# Designing a nanobody against ribonuclease P protein component 4

Target, ribonuclease P protein component 4 from a Thermoproteota archaeon: MVRKKRFIEKDLAKQRIKKLLNMAIIEYKSDKEFSKNCIKIATAIKRKYNLKFPSWFKNLYCKKCYNILLPDLGAKIRIIGKGRNLKIITTCLDCKRVIRKEITRR

Starting nanobody, numbered sequentially rather than by antibody convention: EVQLVESGGGLVQAGESLRLSCAASGSTSGIENMGWYRQPPGKQREGVAAIDSDGLKVYAESVKGRFAISKANAKNTVYLQMNSLRPEDTAVYYCKVVINNRQYWGQGTQVTVSS

Computed backbone of the complex, before any changes:
Amino acid sequence: MVRKKRFIEKDLAKQRIKKLLNMAIIEYKSDKEFSKNCIKIATAIKRKYNLKFPSWFKNLYCKKCYNILLPDLGAKIRIIGKGRNLKIITTCLDCKRVIRKEITRR
Amino acid sequence: EVQLVESGGGLVQAGESLRLSCAASGSTSGIENMGWYRQPPGKQREGVAAIDSDGLKVYAESVKGRFAISKANAKNTVYLQMNSLRPEDTAVYYCKVVINNRQYWGQGTQVTVSS
Repeated sequence: MVRKKRFIEKDLAKQRIKKLLNMAIIEYKSDKEFSKNCIKIATAIKRKYNLKFPSWFKNLYCKKCYNILLPDLGAKIRIIGKGRNLKIITTCLDCKRVIRKEITRR
Repeated sequence: EVQLVESGGGLVQAGESLRLSCAASGSTSGIENMGWYRQPPGKQREGVAAIDSDGLKVYAESVKGRFAISKANAKNTVYLQMNSLRPEDTAVYYCKVVINNRQYWGQGTQVTVSS
């Protein structure tokens, strides 16, 4: 019974995180600061229950300022490359943090 | 096919309280989120508070500790208790409801807080 209660609490926390991240995306165009608040709360829950954000969200937000990195709305995205090696340069339009990722073309 | 009716706005003095209500009618099955937004004079509309189907509440930093969102599921109604009102809280307050990823907005209710 007690161990089932902690498992249920962790599962509820996962569901709350997903709902908060969805709310952050929905609200972003209407209010950027409210969107950041949703991510801050989700981060606190994630830390409390030692959880991870869903993979679809991990690269969609700025870990420094919690801005959503949607192209032209929250981030400037540049692609530079030589041959098969590309770099995606994402600049957060709020805090100006630069995020660099390397990918290889096929 | 979803109608939102806001009520409870008005003119009050700084430090006083108001309670806003928003009732959703029509095709209201599956309400996911309900919330309040406001548009201060000459400014962009901003989020104030939201509540999801499980009762998870989110507030703007500027109202945290002063405003309280709640809902009555049986009435498809969301409330905003606004305490310790300040002149900067003056705005048109809008209700928003999210159903099946669609956003529905009320027509707004004026809240004016005089100093």

All structures here are modelled, so every effect on binding is a prediction, not a measurement.

## Design 1

Binder L56, in CDR2, packs against target L20. What does L56M do?

Prediction: Binding becomes more likely, by the model, and L56M is kept. M56 reaches target R16, K19, L20 and M23, probably because its long, flexible chain can follow the helix surface. Elsewhere, binder D54, K96 and V98 gain contacts, while V58 loses target I41.

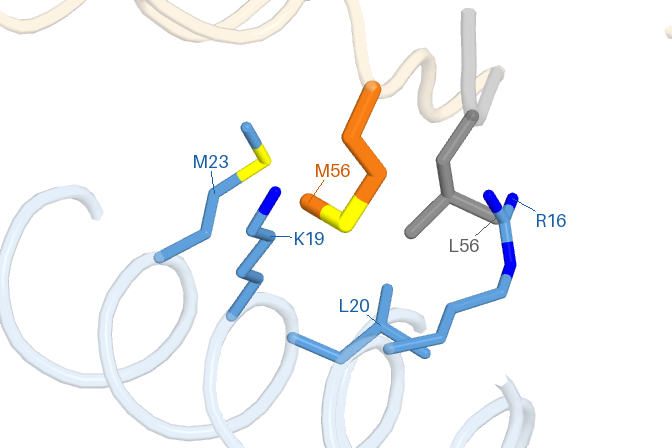
L56M beside target R16, K19, L20 and M23, with the old side chain gray, the new one orange and target residues blue. Here and below, any dashes link polar atoms that lie close in one sampled model; some don't hold up in repeat predictions, and the text doesn't count them.

## Design 2

In CDR2, binder D54 forms a salt bridge with target K19, and the Y59 backbone hydrogen-bonds to target N37. How does D54N+Y59H fare?

Prediction: The model rates it less likely to bind than the best design so far. H59 keeps the backbone bond, but neutral N54 only grazes K19. That weakened contact may be the cost, though neither mutation is isolated.

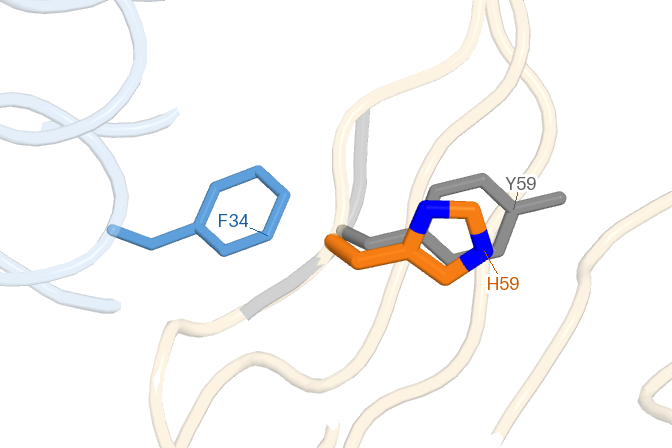
Y59H beside target F34.

## Design 3

Binder I51 (CDR2) brushes target M23, while V58 nestles against target M23, F34 and C38. What follows from I51V+V58F?

Prediction: Binding is far less likely, and the model finds no reliable placement. Phenylalanine may be too bulky for the space valine fills.

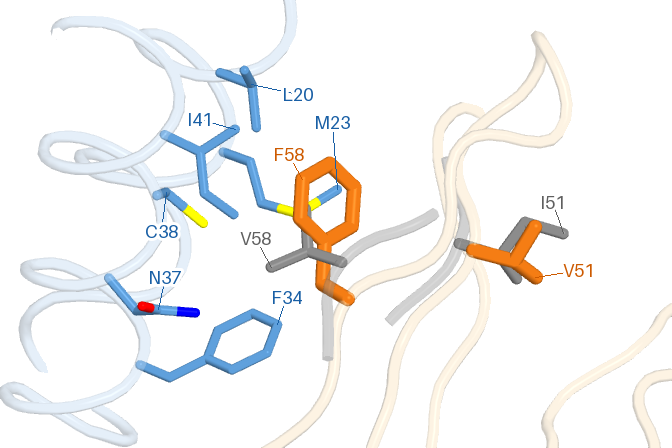
I51V+V58F with target M23, F34 and C38.

## Design 4

Binder D52 (CDR2) lightly touches target K19 and M23, and V98 (CDR3) rests on target I26. What about D52S+V98I?

Prediction: The modelled chance of binding drops sharply, with no dependable pose. The earlier contacts do not explain so large a loss.

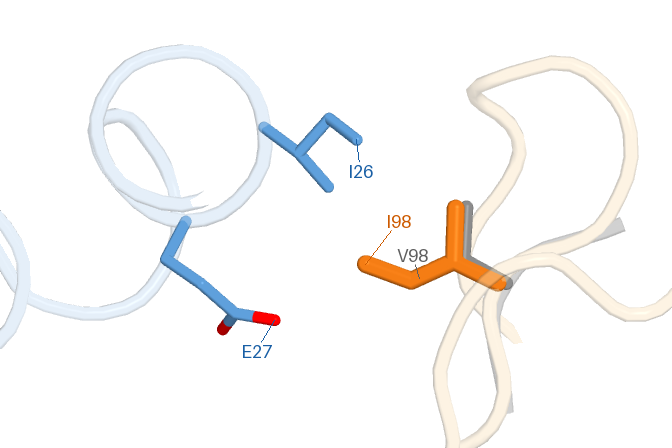
V98I near target I26 and E27.

## Design 5

D54V+V58M replaces the binder's salt bridge partner for target K19 and its valine against target M23, F34 and C38. What happens?

Prediction: This design is much less likely to bind, by the model, and its position is uncertain. Lost polarity at 54, crowding at 58, or both could be responsible.

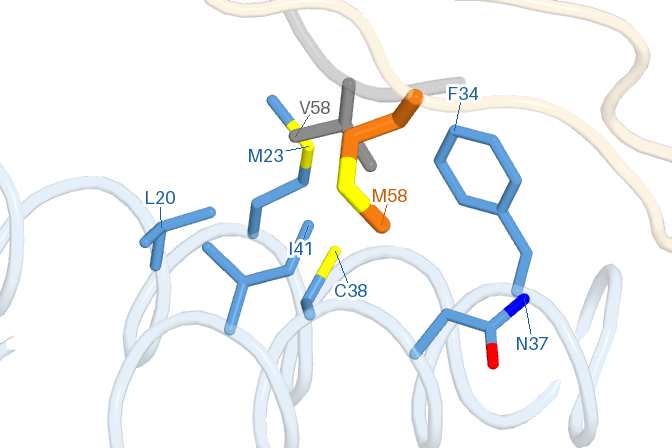
V58M among target M23, F34 and C38.

## Design 6

Binder D52 skims target K19 and M23, and Y59 bonds to target N37 through its backbone. How does D52E+Y59K compare?

Prediction: The model finds binding far less likely and cannot settle on a complex. Lysine could make the same backbone bond, so D52 may matter more than its contacts suggest, perhaps by shaping CDR2.

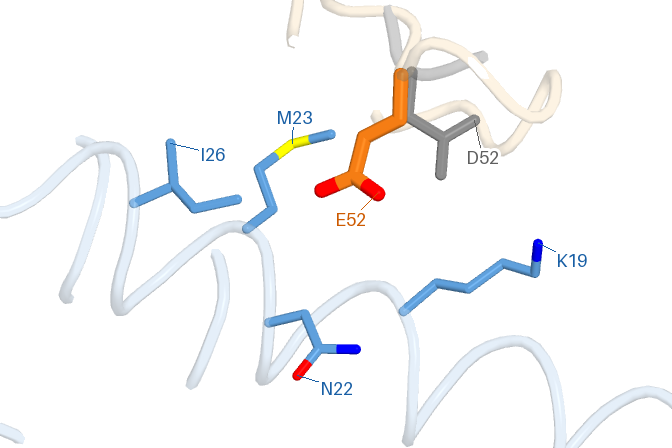
D52E near target K19, N22, M23 and I26.

## Design 7

Binder D54 packs against target K19 and pairs with its charge. What does D54P do on its own?

Prediction: It makes binding much less likely, by the model, leaving no trustworthy pose. Proline offers K19 no polar side chain and may distort the loop.

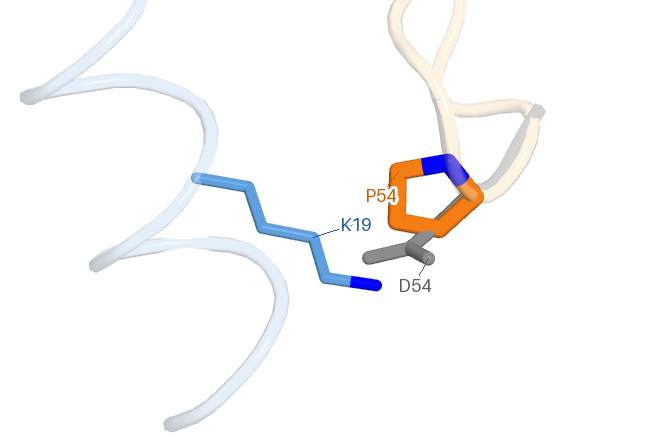
D54P beside target K19.

## Design 8

Binder N33, in CDR1, makes only glancing contact with target M23, I26 and E27. What is the effect of N33E?

Prediction: Modelled binding becomes far less likely, and no clear pose emerges. The added negative charge plausibly repels E27.

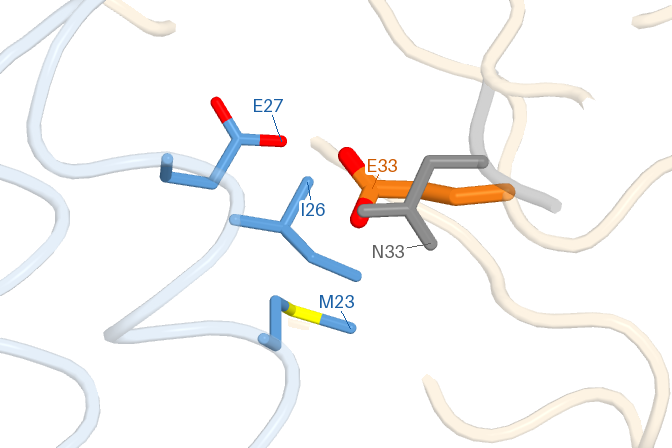
N33E near target M23, I26 and E27.

## Design 9

Binder E32 (CDR1) has no consistent target contact, and D54 is salt-bridged to target K19. How does E32R+D54S fare?

Prediction: The pair is more likely to bind, by the model, and both mutations are carried forward. R32 lies against target I26, while S54 packs and hydrogen-bonds with K19, so the salt bridge appears dispensable. Removing two acids may also suit this lysine-rich target less than the new contacts do; the separate effects are unknown.

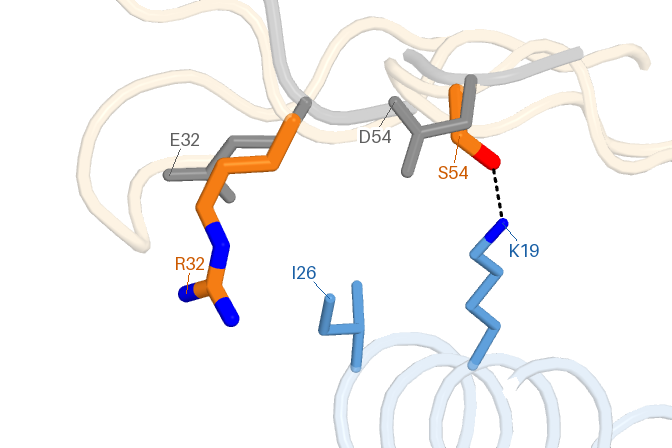
E32R+D54S with target K19 and I26.

## Design 10

Binder M56 lies along target R16, K19, L20 and M23. What comes of M56W?

Prediction: By the model, binding is far less likely. The nanobody adopts a different pose, in which W56 keeps K19, L20 and M23 but trades R16 for target F34. The rigid ring probably cannot fit where methionine does.

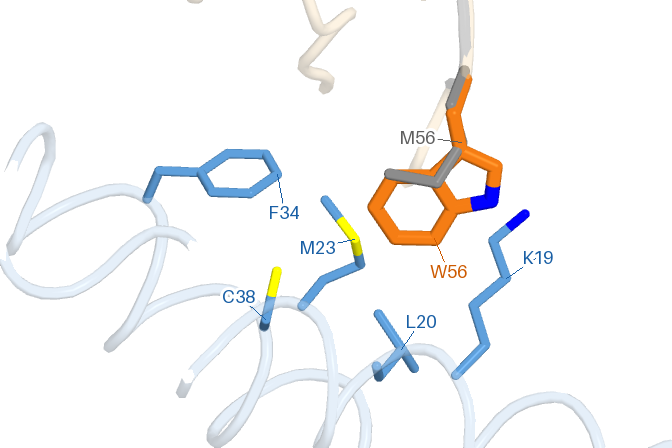
M56W with target K19, L20, M23, F34 and C38.

## Design 11

Binder D52 brushes target K19 and M23, and V58 sits against target M23, F34 and C38. What about D52Q+V58M?

Prediction: The design is much less likely to bind, and the model cannot place it reliably. V58M also appears in Design 5, which casts suspicion on it, but D52Q may contribute.

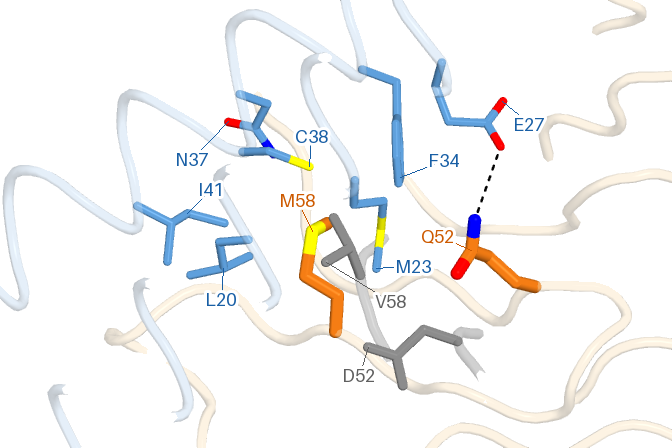
D52Q+V58M with target M23, E27, F34 and C38.

## Design 12

In the best design so far, binder N33 packs against target I26 and hydrogen-bonds to E27, while Q103 (CDR3) hydrogen-bonds to target S30. What does N33Q+Q103H do?

Prediction: The model makes binding more likely, and both mutations are kept. Q33 retains its contacts and adds target M23, while H103 gives up S30 to rest on I26. Broader nonpolar packing may explain the gain, which cannot be assigned to either alone.

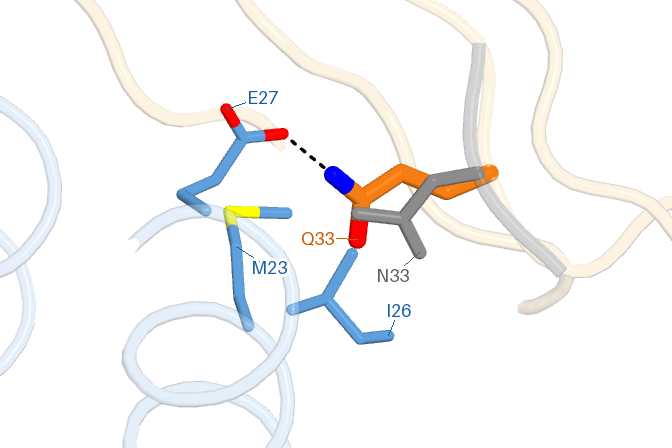
N33Q beside target M23, I26 and E27.

## Design 13

Binder I51 grazes target M23, and S54 packs and hydrogen-bonds with target K19. How does I51V+S54T compare?

Prediction: The modelled likelihood of binding is about the same, and the pair is not adopted. The contacts persist, with threonine preserving the hydroxyl group. Tolerance of I51V here points toward V58F as the problem in Design 3.

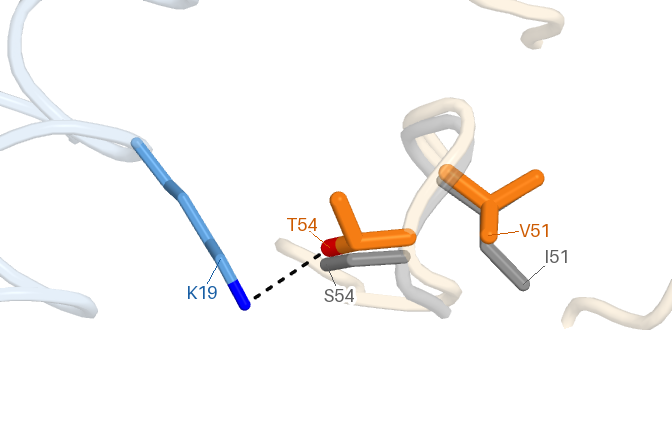
I51V+S54T with target K19.

## Design 14

Binder D52 is in light contact with target K19 and M23, and V58 fits against target M23, F34 and C38. What follows from D52E+V58K?

Prediction: Binding is far less likely, by the model, with no credible pose. Lysine would put a charge in a nonpolar patch, although D52E also features in the steep loss of Design 6.

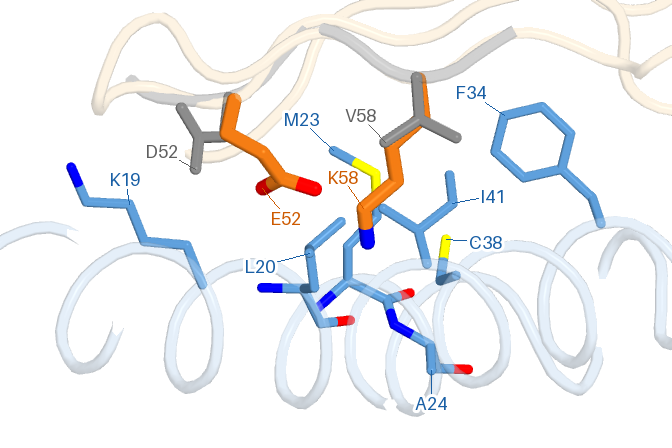
D52E+V58K with target K19, M23, F34 and C38.

## Design 15

Binder Q33 packs against target M23 and I26 and hydrogen-bonds to E27, while S54 hydrogen-bonds to target K19. What happens with Q33V+S54R?

Prediction: The model judges this design less likely to bind. Both positions keep their packing but lose their hydrogen bonds, and R54 brings a positive charge next to K19. Any of these changes could contribute.

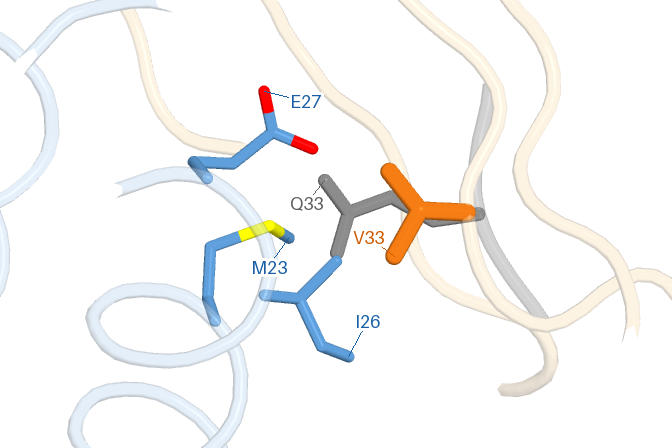
Q33V beside target M23, I26 and E27.

## Design 16

Binder Q33 touches target M23, I26 and E27, and the Y59 backbone bonds to target N37. How does Q33L+Y59L fare?

Prediction: It is about as likely to bind, by the model, and the best design so far stands. L33 packs against M23 and E27, while L59 only skims target F34 and N37. Both hydrogen bonds disappear, suggesting that neither is essential.

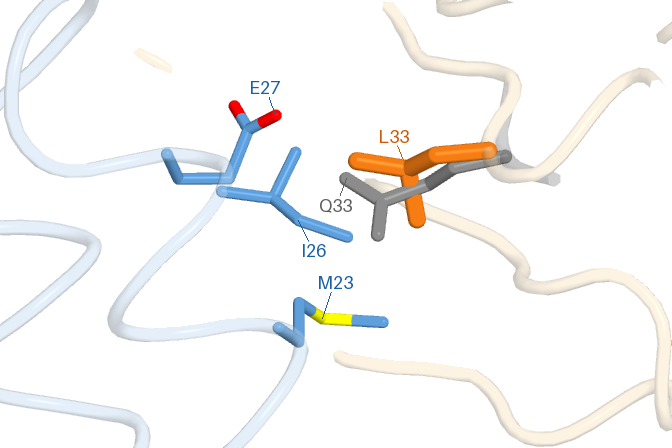
Q33L beside target M23, I26 and E27.

## What the target wants

Design 12 is the best overall, carrying E32R+N33Q+D54S+L56M+Q103H. The model gives it a confident interface and finds it far more likely to bind than the starting nanobody.

Final sequence: EVQLVESGGGLVQAGESLRLSCAASGSTSGIRQMGWYRQPPGKQREGVAAIDSSGMKVYAESVKGRFAISKANAKNTVYLQMNSLRPEDTAVYYCKVVINNRHYWGQGTQVTVSS

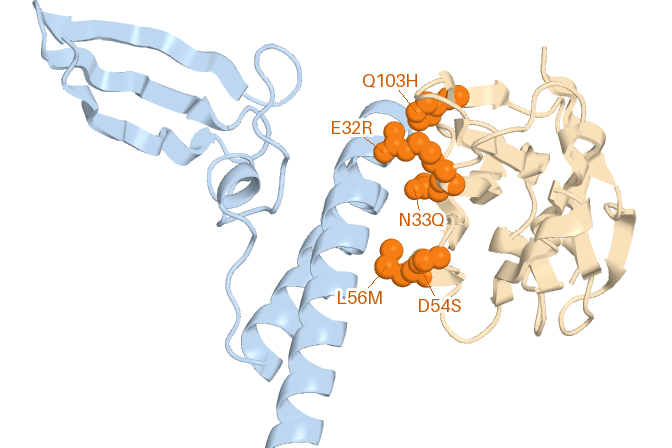
The final complex, with the target pale blue, the binder pale orange and side chains that differ from the start as orange spheres.

The predictions favor close nonpolar packing on the target's helices. Binder A50 and V58 cover target M23 and F34, flexible M56 spans target R16 to M23, and R32, Q33, V98 and H103 gather around target I26.

Polar contacts complete the modelled interface. Target K19 suits a small hydroxyl side chain, serine or threonine, at binder 54. Target E27 pairs with binder K96 and accepts hydrogen bonds from Q33 and framework Y37, although uncharged leucine also appears tolerated at 33. Binder K96 also bonds to target S30, and the G47 and Y59 backbones bond to target D31 and N37.

The predictions argue against glutamate at binder 33, proline at 54 and tryptophan at 56. They also favor keeping D52 and V58: every design replacing either is far less likely to bind, though each carries a second mutation.